Mutations in a minibinder against an AMMECR1 domain-containing protein

Target, a bacterial AMMECR1 domain-containing protein: MNLTDEEKIELLRIARRSITSVVNGGELPEVMPSTENLKTPCGAFVTITINDNLRGCIGYVEAVKPLAETVNEVAAKAALEDPRFPPVEPYEVENLEIEISVLSPLRPVKSVDEIKIGEHGIMIKKGWRRGLLLPQVAIEHNLTRDEFLEHTCLKAGLPPDCWKSEGTEIYIFSAIIFKESDFKQKMSEKL

Starting binder, 64 residues: MKVLSIEQKVVFDIDEEGYEILKQYSKVIFEDKNGKKYVYYNFFYSKPDKNPFILFDPYGFKEL

The site includes a hydrophobic patch of target residues F45, V61, L132 and L134, along with basic R84, R129, R130 and K155. The starting binder meets it with four strands and adjoining loops. All structures and binding outcomes here are computed, not measured. Each mutant is made from, and compared with, the baseline, meaning the best binder so far.

According to the structural model, Y59D leaves binding essentially unaffected. The binder's loop tyrosine hydrogen-bonds to target T47 and E99 and packs against T47, C57 and L134, whereas aspartate only grazes the target. The contacts do not explain why this loss is tolerated. The baseline is unchanged.

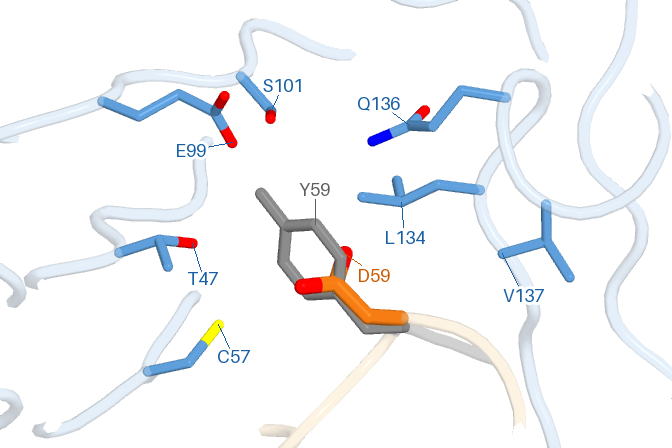
Y59D near target T47, C57, E99 and L134, with the old side chain gray, the new one orange and target residues blue. Each close-up shows one of several predicted models, with close polar atoms joined by dashes; the text follows the consensus of the predictions, so the two can differ.

For N42E, F56W and D57Y together, the predicted call is sharply reduced binding. Binder E42 forms a salt bridge with target K155 but lacks asparagine's hydrogen bonds to the target backbone. W56 additionally reaches target M123, while Y57 trades the salt bridge with target R84 for broader packing. The lost polar contacts may outweigh the gains, though no mutation is isolated. None is kept.

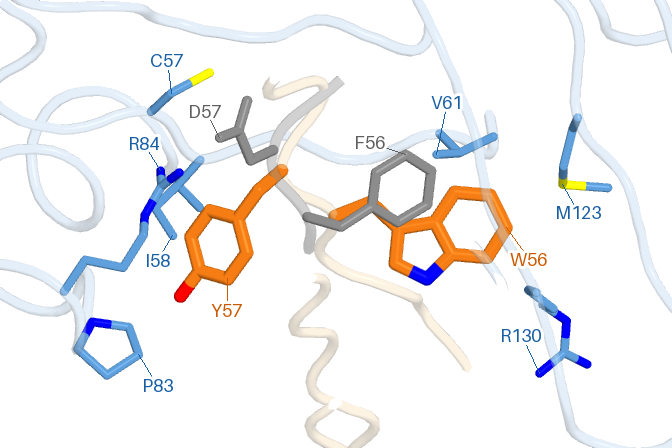
F56W and D57Y among target V61, P83, R84 and M123.

Modeling suggests that with Q8S and D57F the binder roughly retains its affinity. Serine preserves the hydrogen bond to target R129, and phenylalanine lies against target R84 without a salt bridge. New packing of binder F12 and L22 on target W128 may compensate. The baseline stands.

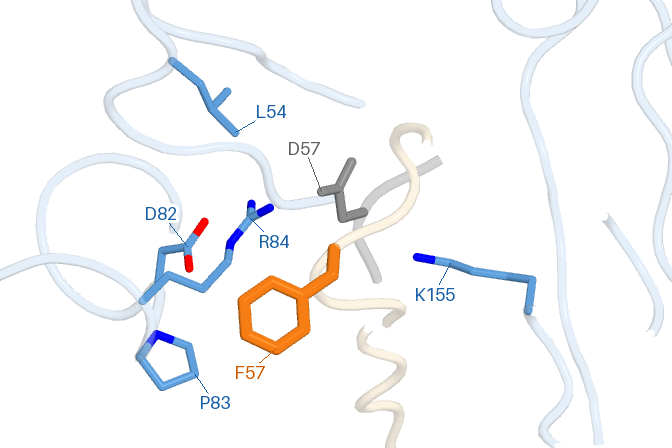
D57F beside target D82, P83, R84 and K155.

Should the binder carry I6V and F44M, its affinity is expected to fall. Valine still touches target G157, but methionine keeps only R130 of the target pair R129 and R130. A flat ring may suit these arginines better, although the valine could also contribute. Both mutations are dropped.

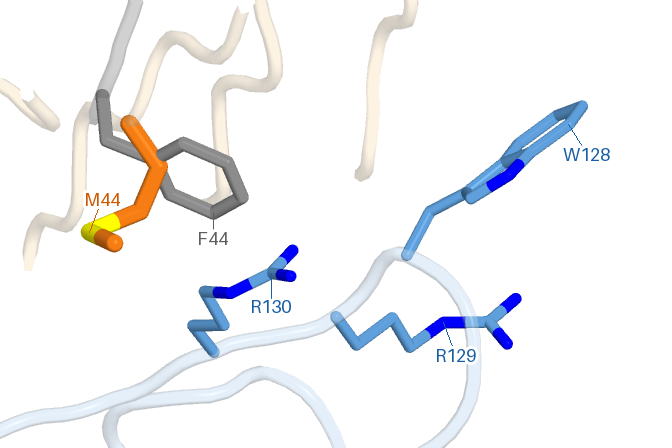
F44M near target W128, R129 and R130.

Put simply, Y40I, N42W and F61Y are predicted to make the binder stick far less tightly. Isoleucine gives up tyrosine's packing on target L133, H151 and L154 and its hydrogen bond to H151. Tryptophan loses asparagine's bonds to the backbone of target R130 and K155. Binder Y61 gains contacts, including a hydrogen bond to target H151, but these apparently cannot offset the losses on the third strand. The baseline remains.

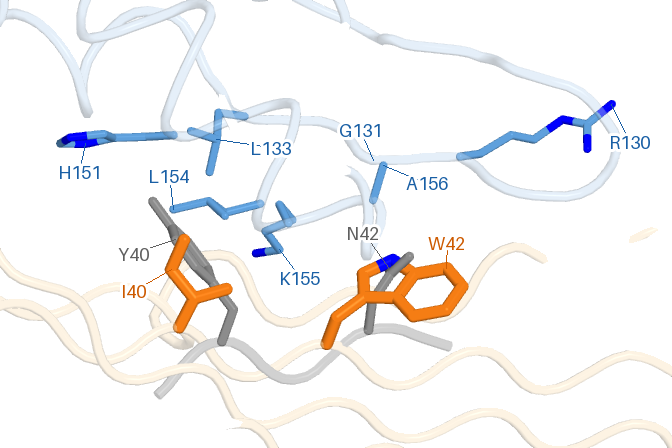
N42W and Y40I among target R130, L133, H151, L154 and K155.

L22F, P52S and F61L together are a probable wash in the model. Binder positions 22 and 52 make little contact before or after, and L61 keeps target H141 while losing H151. These edge contacts appear to matter little in this pose, and the mutant is not adopted.

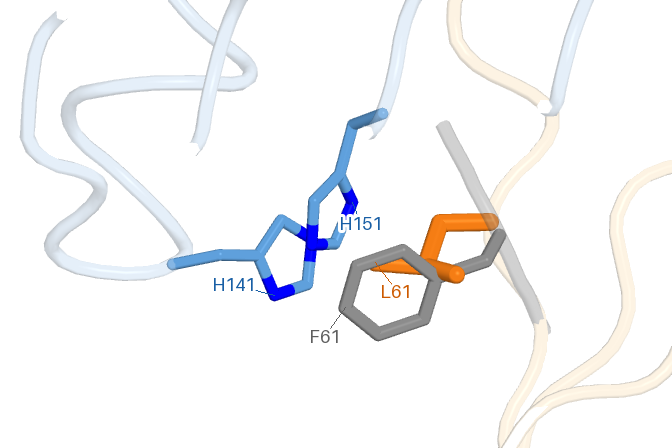
F61L beside target H141 and H151.

According to the structural model, L55Y with Y59F increases binding. The binder's fourth strand shifts: position 55 leaves target I58 and Y60 for F45, V61 and L132, previously contacted by binder F56, which now lies on target I58, D82 and P83. Y55 also hydrogen-bonds to the backbone of target L132 and pairs its own backbone with target G59. F59 retains tyrosine's packing without the hydroxyl's bonds. The new seating plausibly explains the gain, though neither mutation is tested alone. This mutant becomes the baseline.

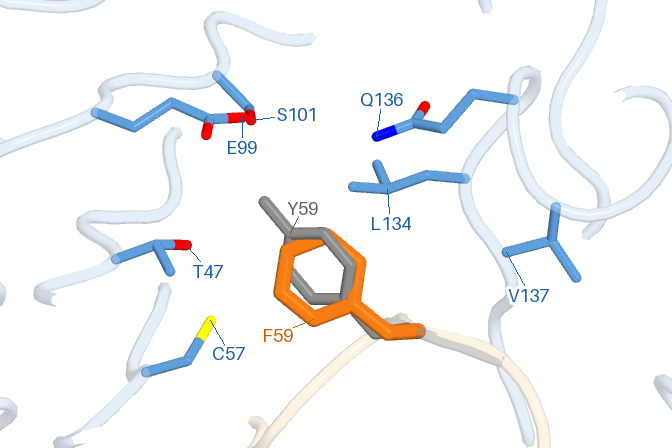
Y59F near target T47, C57, E99 and L134.

For I54L with F56Y, the predicted call is reduced binding. Leucine adds target I58 and G59 to its contacts, but tyrosine loses phenylalanine's packing on target D82 and P83. The added hydroxyl may fit poorly there. The pair is not kept.

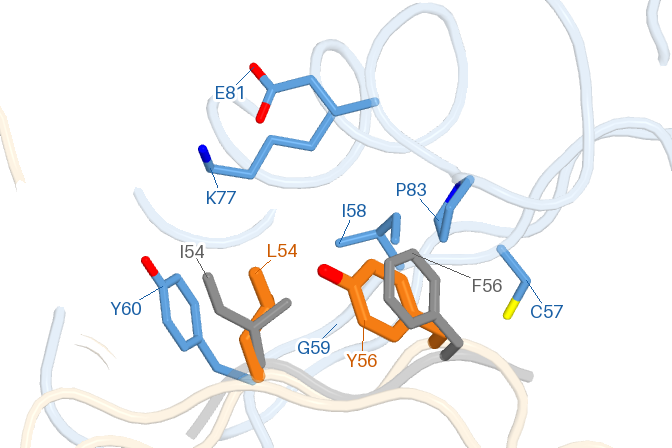
F56Y and I54L near target I58, Y60, K77 and P83.

Modeling suggests that with Q8E and F53Y the binder loses affinity. Glutamate forms a salt bridge with target R129 but gives up glutamine's contacts with target G157. Tyrosine makes no steady contact, whereas phenylalanine packs on target E62 and R130. Either loss could be responsible, and the baseline stays.

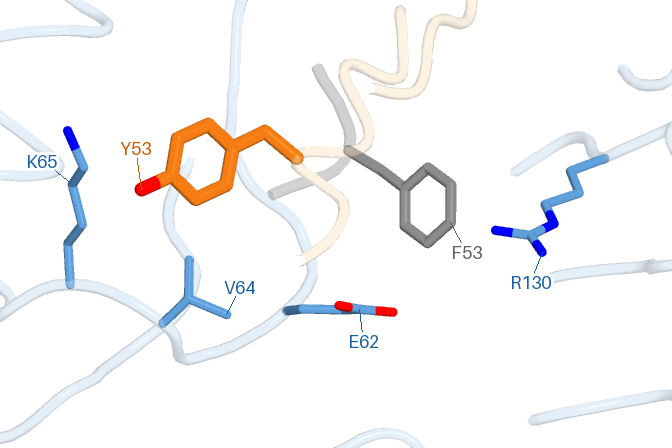
F53Y near target E62, V64 and R130.

Should the binder carry P58L, its affinity is expected to fall. The loop proline nestles against target F45, C57 and L134, with a backbone hydrogen bond to L134. Leucine lacks that bond and only brushes the surface, suggesting that proline's compact, rigid ring seats the loop. Proline is retained.

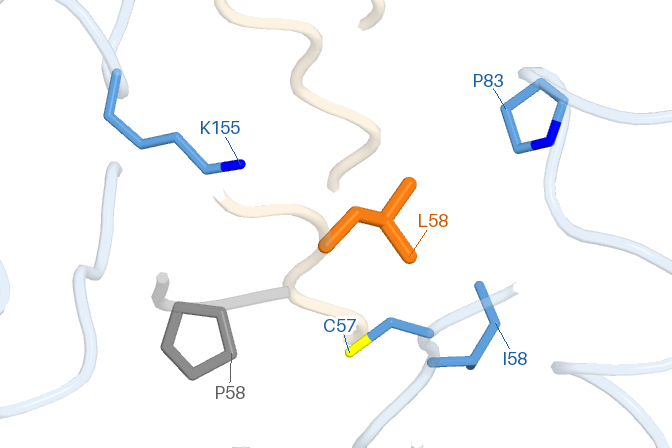
P58L near target C57, I58, P83 and K155, with the old binder superimposed on the new pose.

Put simply, F61Q is predicted to make the binder stick less tightly. Glutamine hydrogen-bonds to target H141 but leaves H151, and binder F59 loses its backbone bond to target K155. A flexible polar side chain may be a poor exchange for a nonpolar ring in this loop. The mutation is discarded.

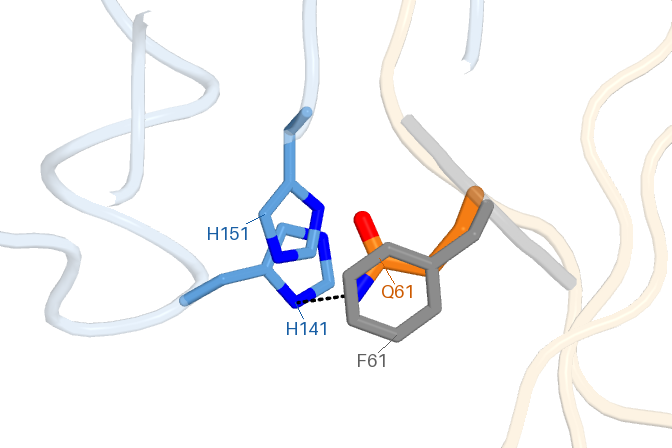
F61Q beside target H141 and H151.

V10I, F53Y and P58L together are a probable impairment in the model. Binder position 10 has no steady contact either way, and Y53 moves to target Y60 and V64. L58 now keeps proline's packing partners, yet the backbone bond to target L134 is again absent, as is that between binder Y55 and target G59. Packing alone seems not to replace backbone pairing. The baseline is unchanged.

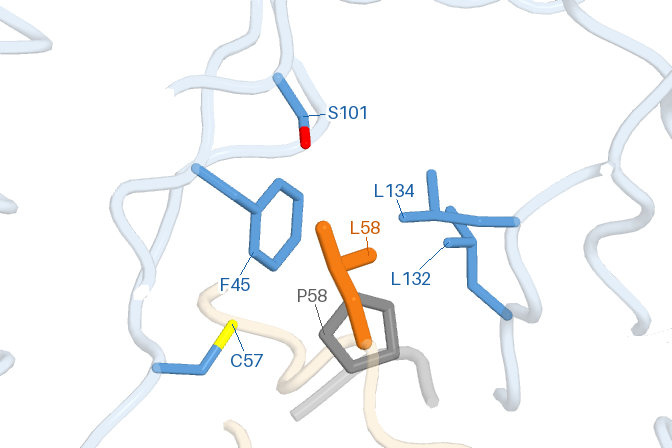
P58L among target F45, C57, L132 and L134.

According to the structural model, D57L greatly decreases binding. Leucine still touches target R84 but loses the salt bridge and a backbone bond to target C57, while binder P58 loses its bond to target L134. Since the earlier mutant containing D57F tolerates losing the salt bridge, the cost here may also reflect the shifted pose and disrupted backbone pairing. Aspartate stays.

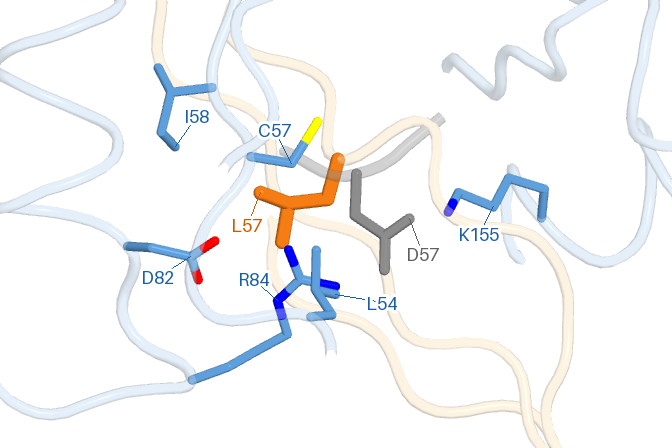
D57L near target C57, I58, R84 and K155.

For Q8E, P52E and I54L, the predicted call is enhanced binding. Binder E8 forms a salt bridge with target R129, E52 adds a hydrogen bond to target Y60 that proline cannot make, and L54 extends its packing to target I58. Q8E and I54L each appear earlier in mutants that fare worse, so their partners evidently matter, and no single mutation can be credited. All three enter the baseline.

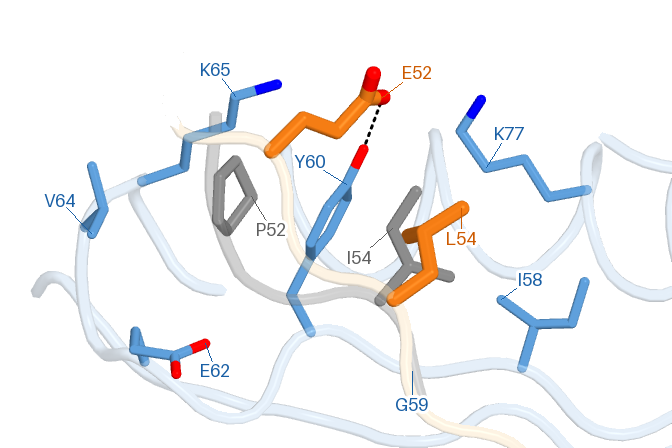
I54L and P52E near target I58, Y60, V64 and K77.

Modeling suggests that with Y55L and F56Y the binder loses affinity. Leucine preserves packing on target F45 and V61 and the backbone pairing with G59, but loses tyrosine's current contacts with target E62 and R130. Y56 keeps phenylalanine's contacts this time, while binder E52 loses its bond to target Y60. The shorter reach at position 55 is a plausible cause, although both mutants containing F56Y fare worse. Neither mutation is kept.

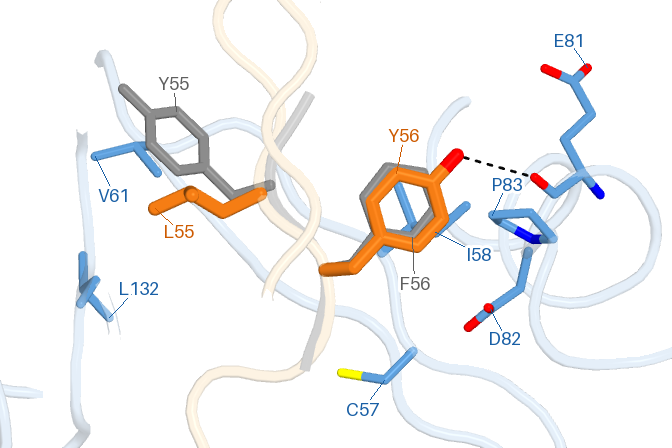
Y55L and F56Y among target I58, V61, P83 and L132.

Should the binder carry F44M, F53Y and F61W, its affinity is expected to fall. Methionine stays on target R130, tyrosine adds a hydrogen bond to it, and tryptophan additionally reaches target L143. Elsewhere, binder Y40 leaves target L133 and E52 loses its bond to target Y60. The local contacts do not explain the decline, and the baseline holds.

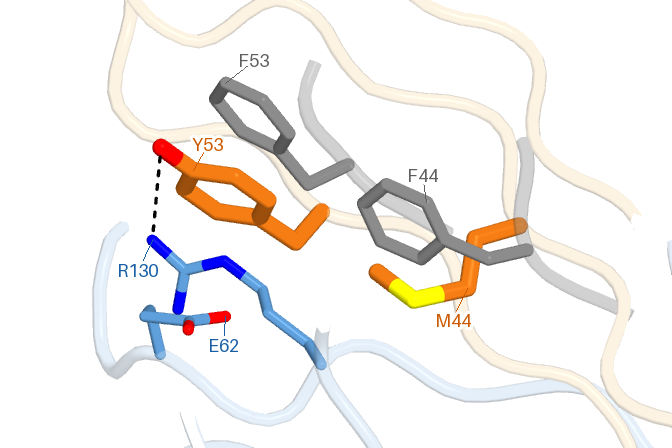
F53Y and F44M near target E62 and R130.

Put simply, F61P is predicted to make the binder stick more tightly. Proline touches target H141 but not H151, so leaving H151 cannot alone explain the earlier F61Q result. Binder F53 gains packing on target V61 and M123 and a backbone bond to V61, while Y55 releases target E62 and R130. Proline may constrain the loop in a way that helps the preceding strand settle. The mutation is carried forward.

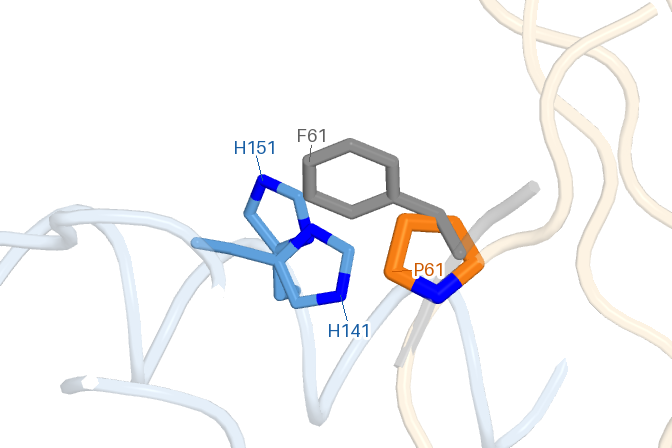
F61P beside target H141 and H151.

The best design overall carries Q8E, P52E, I54L, L55Y, Y59F and F61P. It is predicted to bind far better than the starting binder, with a confidently modeled interface.

Final binder: MKVLSIEEKVVFDIDEEGYEILKQYSKVIFEDKNGKKYVYYNFFYSKPDKNEFLYFDPFGPKEL

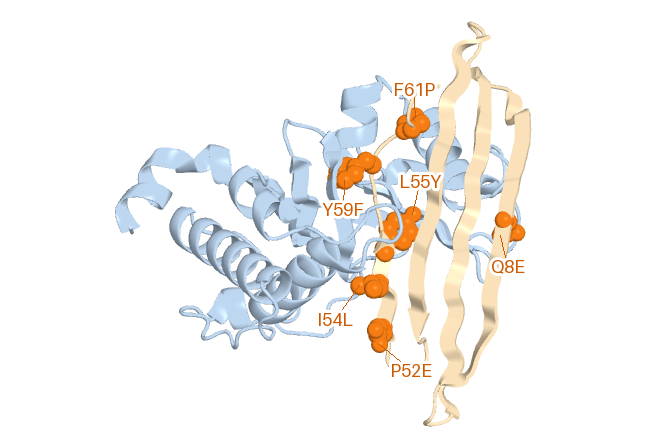
The final complex, with the target pale blue, the binder pale orange and side chains differing from the start as orange spheres.

For this target, the predictions favor a binder strand that pairs with the backbone of target C57, G59 and V61. They favor tyrosine at binder position 55 against target F45, V61 and L132, flanked by phenylalanines at 53 and 56. The following loop does best with D57 facing target R84, P58 against target L134, and proline at 61. Binder Y40 and N42 appear worth preserving for their hydrogen bonds to target H151 and the backbone of R130 and K155. Glutamates at 8 and 52, leucine at 54 and phenylalanine at 59 are supported only in combination.

The predictions disfavor leucine at binder positions 57 and 58 and glutamine at 61. Every mutant containing F44M, F53Y or F56Y also fares worse, though none is tested alone. Added side-chain contacts are best avoided when they cost backbone hydrogen bonds.